User: The target is an archaeal pyridoxamine 5'-phosphate oxidase family protein.

Target sequence: MDVQKIPAMERKEYDAFIANQYMSRIAFKGDYPYVAPFLYVFNGKFIYFLSTRYGKKVELVKSDPQVAVEIEDYSSDMSEYRFVTLQGCINEVDNASEKLEVRQMFIELIRKNNLSPNILAALGHSPQDPLESLLKEETSIVWKLVDVQEIVALKSS

Starting nanobody, numbered sequentially along its chain: QVQLQESGGGLVQAGGSLRLSCTYSGQIGGFNSVGWFRQAPGKERETVATIGDGGSRKQYADAVKGRFTISRDNAKDTVYLEMNSLKPEDTAVYYCASVIRINGSYLVENWGQGTQVTVSS

The two are predicted to dock like this:
């Protein structure tokens, strides 16, 4: 693992950073690397995603759950930036109460940030349905990032 | 806020086996591993083995590969270290810890109190 030369974030900084963002990118293993964007929620301990039930990303996770997750924020002139990469594994959440709590966190994320209903399609749900449709499991699955083996957390000076 | 407590140490003859347990209170997050570390008299504390939250990612120091096995039981909030084929050089105080690997280094967030393992020849 390469060590970056730019300043590192301290624990409090990257926890706060992760808690205050909602867009990530997940890199999946395949014949070629595959990267797709994901909204996420963070409860202070775990990062969670919603995935559609089918597609290339689901097949790749079943083949090899090892992923890299990247979260970033930056000013338009790059005078301020923060980058976090986490290497870990994607697990499907099976516990009913955990799934419900996570789906409620996605509802709150959308309300709190005034996100467009169009985001529901990216989460495997219909933009025409009420936001509470996110509580239904028919078209989406809850993923959890676990077994994090390396974090790289860097910032502008 | 996470507290870790080791048990299972003791005296054993070379070639013998011991099982160490680490029970933790509080929630260990998905960024954390639990690790076993050891410190022999006059030596620096060193990593023995680590295990991730999901239980599949395990790492071992070269000196213990093939002899020690780390595992976890999330229902009991417990991490185990099975130590087989013990050697006198395994004699140390063994510590359980919650750790994060960040920017190429381990950051230990919480240490247990330690448990003595003594291997007689």
């Amino acid at each position: 693992m390469d060590v970056q030369k730019i300043p590192a974030m301290e624990r409090k900084e990257y926890d706060a950073f992760i808690a205050n963002q909602y867009m990530s990118r997940i890199a999946f293993k395949g014949d070629y690397p595959y990267v797709a964007p994901f909204l996420y929620v963070f409860n202070g301990k775990f990062i969670y995603f919603l995935s559609t039930r089918y597609g290339k990303k689901v097949e790749l996770v079943k083949s090899d759950p090892q992923v890299a997750v990247e979260i970033e924020d930056y000013s338009s002139d790059m005078s301020e930036y923060r980058f976090v990469t986490l290497q870990g594994c994607i697990n499907e959440v099976d516990n009913a109460s955990e799934k419900l709590e996570v789906r409620q966190m996605f509802i709150e994320l959308i309300r709190k940030n005034n996100l467009s209903p169009n985001i529901l399609a990216a989460l495997g749900h219909s933009p025409q349905d009420p936001l509470e449709s996110l509580l239904k499991e028919e078209t989406s699955i809850v993923w959890k990032l676990v077994d994090v083996q390396e974090i790289v957390a860097l910032k502008s000076s | 806020q996470v507290q870790l407590q080791e048990s299972g140490g003791g005296l054993v003859q070379a070639g013998g086996s011991l099982r160490l347990s680490c029970t933790y209170s509080g929630q260990i997050g998905g960024f954390n591993s639990v690790g076993w570390f050891r410190q022999a008299p006059g030596k620096e504390r060193e990593t023995v083995a680590t295990i991730g939250d999901g239980g599949s990612r395990k790492q071992y120091a070269d000196a213990v590969k093939g002899r020690f096995t780390i595992s976890r039981d999330n229902a009991k909030d417990t991490v185990y270290l099975e130590m087989n084929s013990l050697k006198p050089e395994d004699t140390a105080v063994y510590y359980c810890a919650s750790v994060i690997r960040i920017n190429g280094s381990y950051l230990v967030e919480n240490w247990g109190q330690g448990t003595q393992v003594t291997v007689s020849s």

Expert: Every structure and binding effect described here is computed, and none is measured.

User: What does Q59S/N103K do to the starting design?

Expert: It makes a far poorer predicted binder, so the starting design remains the current lead. In the binder's CDR3, N103 pairs backbone to backbone with target I151 and also hydrogen-bonds to target E150 and A153, while Q59 in CDR2 only grazes target Q149. The new design cannot be placed reliably on the target. Disturbing the well-connected N103 seems the likelier cause, but the two replacements are not tested separately.

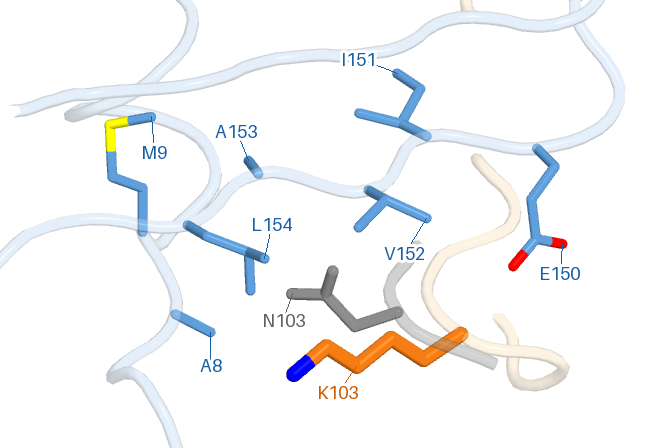
N103K is shown with the old side chain in gray, the new one in orange, and target residues including E150, I151 and A153 in blue. These views use one predicted model apiece and draw its polar contacts as dashes; the text goes by what most predictions agree on, which may be fewer bonds.

User: How does G29L fare?

Expert: Predicted binding is weaker, and the glycine stays. Binder G29, in CDR1, lies at the edge of target K45 and F46. Leucine adds bulk and restricts the backbone, which may not suit this loop, although there is no trustworthy model of the new complex to check that against.

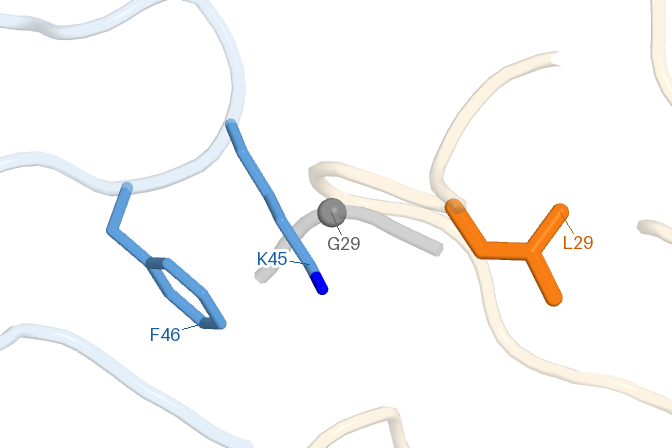
G29L is shown beside target K45 and F46.

User: What about G30R/F31L?

Expert: This pair is expected to hurt badly and is dropped. In CDR1, G30 makes a backbone hydrogen bond with target K45, and F31 sits in a hydrophobic patch formed by target Y14, I18, F42, I47, L86 and I151. No dependable bound arrangement emerges after the change. Leucine may fill the patch less fully than an aromatic ring, and arginine may be awkward near target R11 and K45, but either replacement could be responsible.

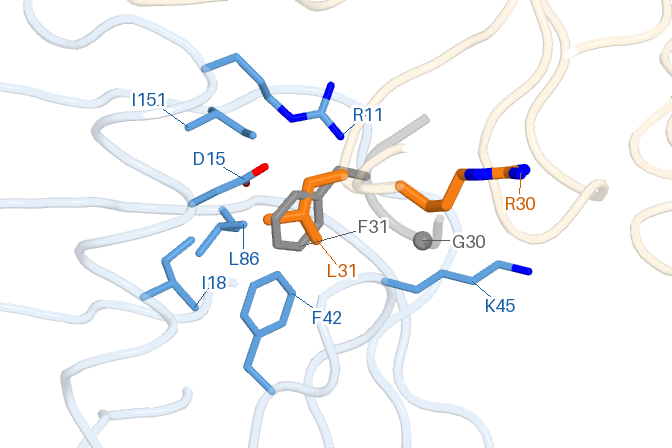
G30R/F31L is shown with target R11, I18, F42, K45, L86 and I151.

User: And S56R, in CDR2?

Expert: Predicted binding is about the same, so the current lead stands. The binder's serine hydrogen-bonds to target D147, whereas the longer arginine bonds to target N91. One polar contact seems simply to substitute for another.

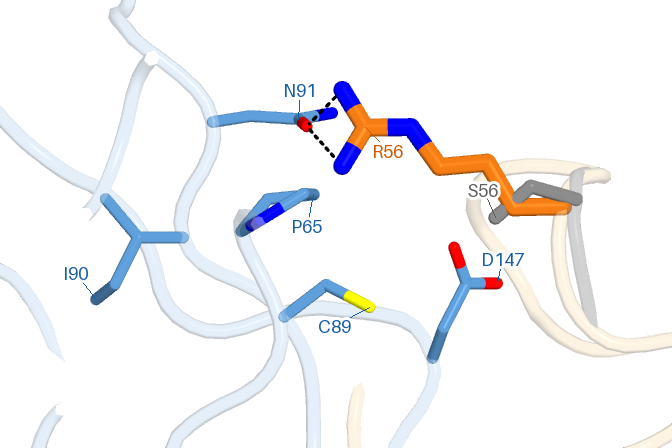
S56R is shown near target C89, N91 and D147.

User: What happens with G30M?

Expert: It is expected to make little difference and is not kept. Binder position 30 trades its backbone bond with target K45 for one with R11, and the methionine lies against target Y14, D15, I18 and F42. Nearby, binder F31 exchanges target F42 for V148, binder N32 gains a bond to R11, and binder Q27 loses its bond to K45. The loop apparently accommodates a long nonpolar side chain, with gains and losses roughly cancelling.

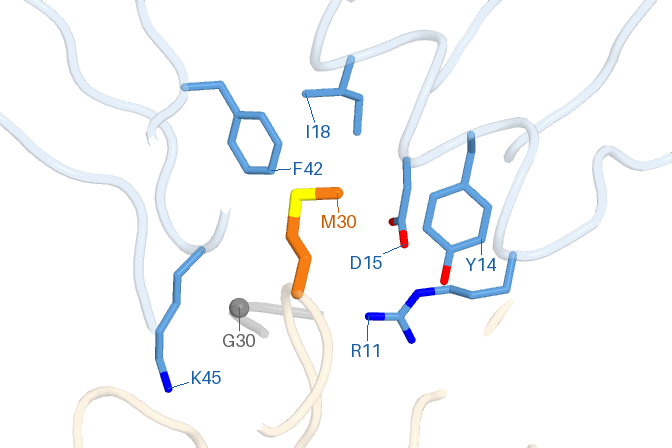
G30M is shown with the old binder overlaid on the new pose, near target R11, Y14, D15, I18, F42 and K45.

User: How does G54T/R57V compare?

Expert: This design is a far better predicted binder and becomes the current lead. Both positions are in CDR2. Binder G54 offers only a backbone hydrogen bond to target D147. Threonine keeps it, adds a side-chain bond to D147, and rests against target V146 and D147. At binder position 57, valine touches target D147 and Q149 just as arginine does.

Threonine's hydroxyl and methyl groups plausibly suit a spot where an acid adjoins a hydrophobic residue. The compact valine may contribute too, so the credit belongs to the pair.

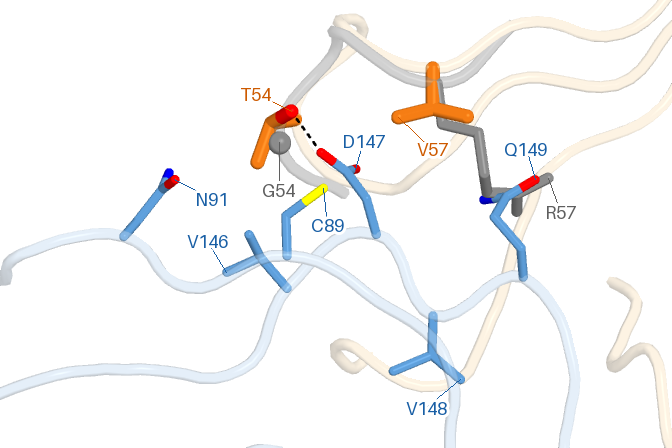
G54T/R57V is shown against target V146, D147 and Q149.

User: What does I100V/I102V do on that background?

Expert: Predicted binding is stronger, and both valines are carried forward. Each CDR3 side chain loses a carbon but stays branched and hydrophobic. Binder V100 still meets target I151 while giving up the isoleucine's contact with R11, and binder V102 retains target Y14 and I151. Meanwhile, binder N32 gains a hydrogen bond to target R11. The trimming may let that arginine settle against CDR1, though neither replacement is isolated.

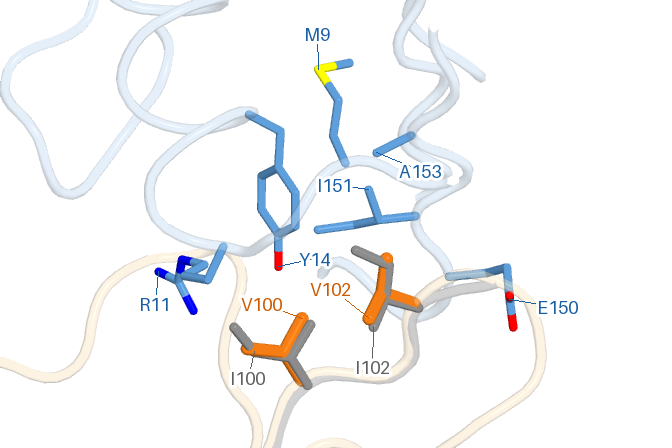
I100V/I102V is shown with target R11, Y14 and I151.

User: What about S56L/V57L?

Expert: These replacements are expected to hurt, leaving the current lead unchanged. Binder position 56 only brushes target D147 as either serine or leucine, and L57 meets target D147 and Q149 as valine does. Over in CDR3, N103 gains a backbone bond to target E150, while V102 loses contact with target I151. The local contacts do not explain the decline.

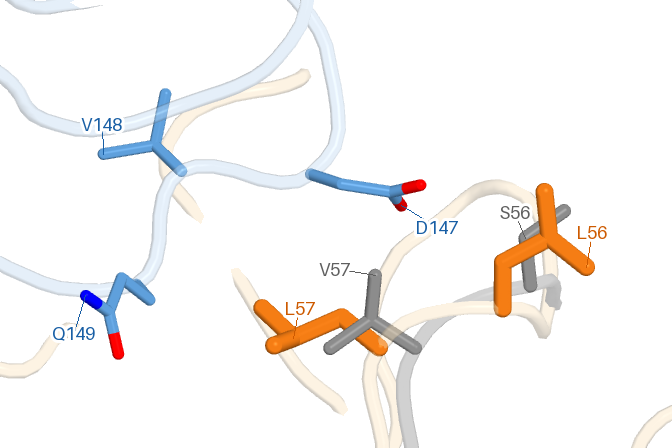
S56L/V57L is shown beside target D147, V148 and Q149.

User: How does N32S/E109T turn out?

Expert: It gives a poorer predicted binder and is set aside. Both binder positions face target R11. Serine preserves the hydrogen bond made by N32 in CDR1, but threonine reduces the salt bridge from E109 in CDR3 to simple packing. Binder L107 gains contact with R11, and binder D53 loses contact with target V146. Losing the charge pair is a plausible cost, though the serine may matter as well.

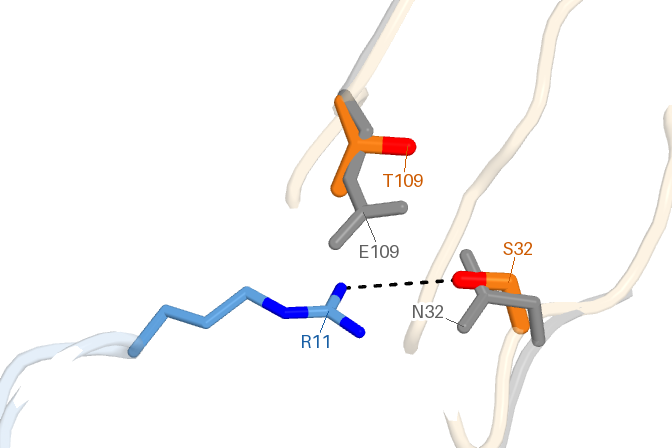
N32S/E109T is shown around target R11.

User: And G30A?

Expert: Alanine is expected to help, and it joins the current lead. At this stage, binder G30 makes backbone bonds with target K45 and V148. A30 instead bonds through its backbone to target R11 and nestles against F42 and K45, while binder G29 picks up a backbone bond to K45. A methyl group probably adds useful packing while still letting the neighbouring backbone hold K45. The larger methionine, on an earlier background, brings no net gain.

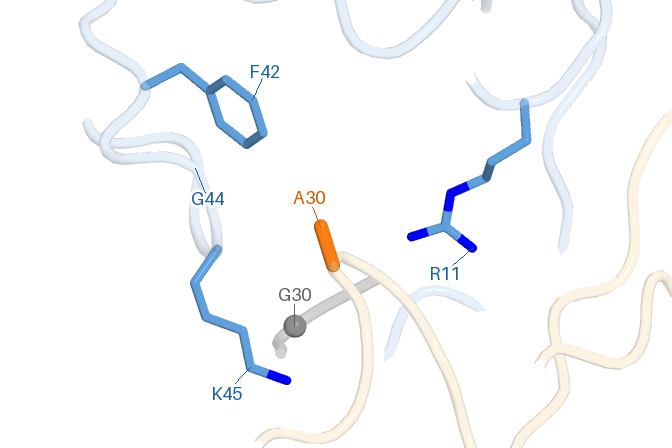
G30A is shown with the old binder overlaid on the new pose, near target R11, F42, G44 and K45.

User: What is the effect of D53E/R101S?

Expert: Predicted binding weakens, so neither is kept. In CDR2, E53 retains the aspartate's contacts with target V146 and D147 and also reaches F46, but it still puts a negative charge near D147. In CDR3, S101 keeps the backbone pairing with target I151, yet offers only a hydrogen bond and packing where arginine forms a salt bridge with target E150. That loss may outweigh the additions, which include a backbone bond from binder N103 to E150, but the two effects cannot be separated.

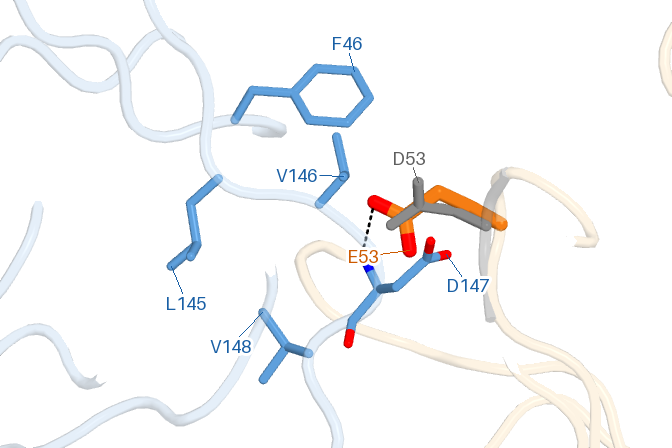
D53E is shown with target F46, V146 and D147.

User: What does D53S do alone?

Expert: The design is a poorer predicted binder, and D53 stays. Serine removes the like-charge pairing with target D147 and preserves the hydrogen bonds to it. However, contact with target V146 disappears, as do the backbone bonds from binder I28 and G29 to target K45. Relieving an apparent repulsion seems not to repay the lost packing and the changes in CDR1.

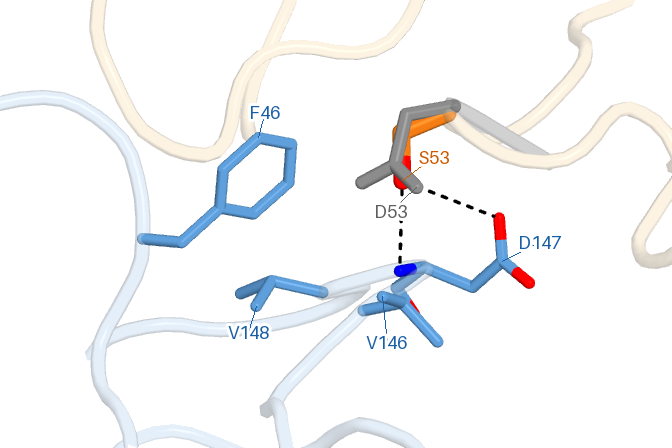
D53S is shown near target F46, V146 and D147.

User: How about A30D/S56N?

Expert: Predicted binding is far weaker, and the current lead holds. Binder D30 forms a salt bridge with target R11, but sits close to the acidic target D15 and gives up alanine's packing against F42 and K45. Binder I28 and G29 lose their bonds to K45, and binder F31 loses target I18. New contacts from binder N32 to target K45 and binder D53 to target F46 do not compensate.

Binder position 56 remains marginal to the interface, so a charge beside the hydrophobic patch is the likelier problem, although it is not tested alone.

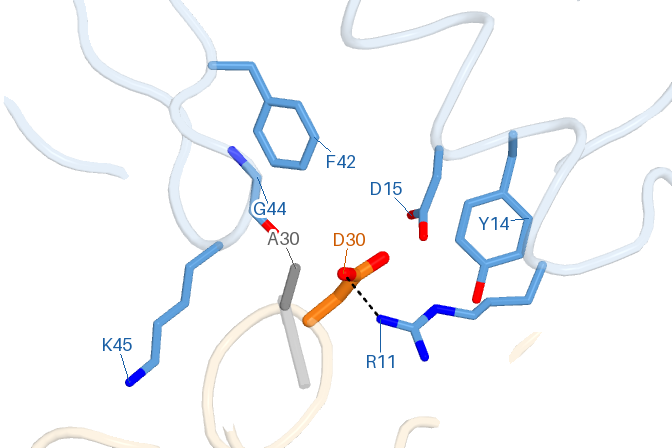
A30D is shown among target R11, D15, F42 and K45.

User: What happens with T54I?

Expert: It is expected to hurt, so threonine is retained. Isoleucine still touches target V146 and keeps the backbone bond to D147, but loses the side-chain hydrogen bond and packing with that aspartate. Binder S56 and V57 gain bonds to D147 without making up the difference. This single replacement suggests that threonine's hydroxyl, its smaller size, or both matter here.

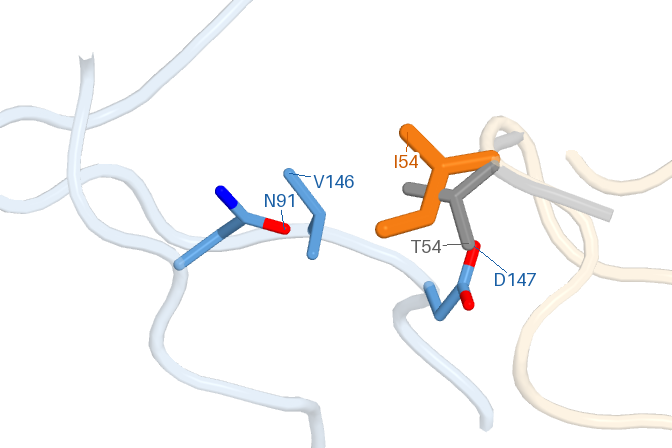
T54I is shown beside target N91, V146 and D147.

User: And V100S/V102I?

Expert: The result is a poorer predicted binder, and both valines stay. Binder S100 only skims target R11, Y14 and I151, whereas valine sits firmly against I151. Binder I102 meets target Y14 and I151 as V102 does. Elsewhere, binder G29 loses its bond to target K45, and binder D53 loses target V146. Reduced hydrophobic contact at position 100 is a reasonable explanation, but restoring isoleucine at 102 could also cost something.

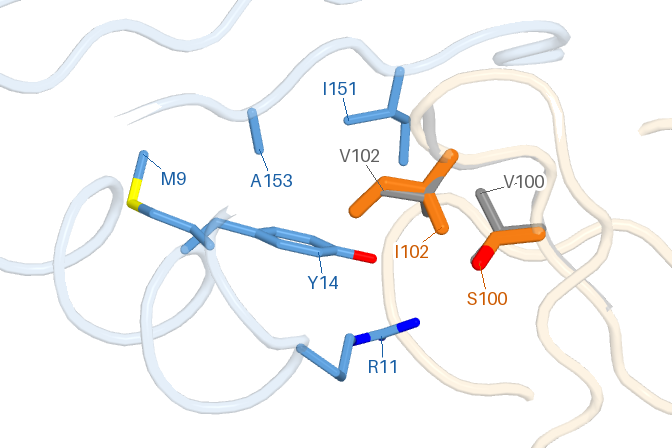
V100S/V102I is shown with target R11, Y14 and I151.

User: What does N32E/S33H do?

Expert: Predicted binding is weaker, and the pair is not adopted. In CDR1, E32 turns a hydrogen bond with target R11 into a salt bridge, and H33 bonds to target Q149 and the V148 backbone, which serine scarcely reaches. But binder A30 loses its bond to R11 in favor of contacts with target K45, F46 and V146, and binder I28 and G29 let go of K45. The attractive new contacts may come at the price of a less favorable loop arrangement.

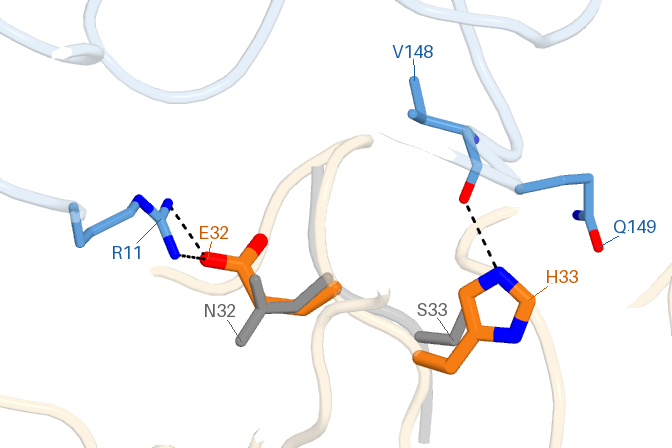
N32E/S33H is shown near target R11, V148 and Q149.

User: Which design comes out best overall?

Expert: The one carrying G30A/G54T/R57V/I100V/I102V is a far better predicted binder than the start, and its interface is modelled with confidence.

Its sequence: QVQLQESGGGLVQAGGSLRLSCTYSGQIGAFNSVGWFRQAPGKERETVATIGDTGSVKQYADAVKGRFTISRDNAKDTVYLEMNSLKPEDTAVYYCASVVRVNGSYLVENWGQGTQVTVSS

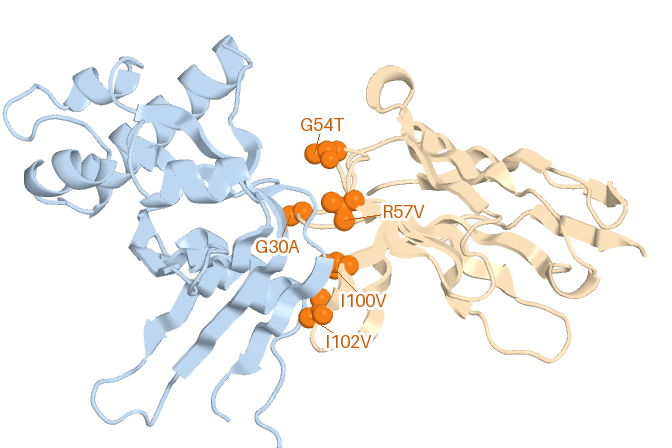
The whole final complex is shown with the target in pale blue, the binder in pale orange, and side chains that differ from the start as orange spheres.

User: What does this target want from a binder?

Expert: In CDR1, the predictions favor aromatic F31 in the hydrophobic patch around target I18, F42, I47 and L86. Beside it, they favor a small nonpolar A30, a flexible G29 whose backbone joins that of I28 in holding target K45, and N32 bonded to target R11.

In CDR2, they favor D53 and the small, hydroxyl-bearing T54 against target V146 and D147, with a compact V57 alongside. In CDR3, they favor valines at 100 and 102 against target I151, backbone pairing from R101 and N103 to that same residue, and retaining the charges of R101 and E109, which face target E150 and R11 respectively.

They argue against leucine at binder position 29, serine at 53 and isoleucine at 54. Less certainly, because the evidence comes from paired replacements, they discourage charge at 30, a smaller residue at 31, a polar one at 100 and lysine at 103. An added salt bridge is not expected to help when it comes with the loss of CDR1's backbone bonds to target K45.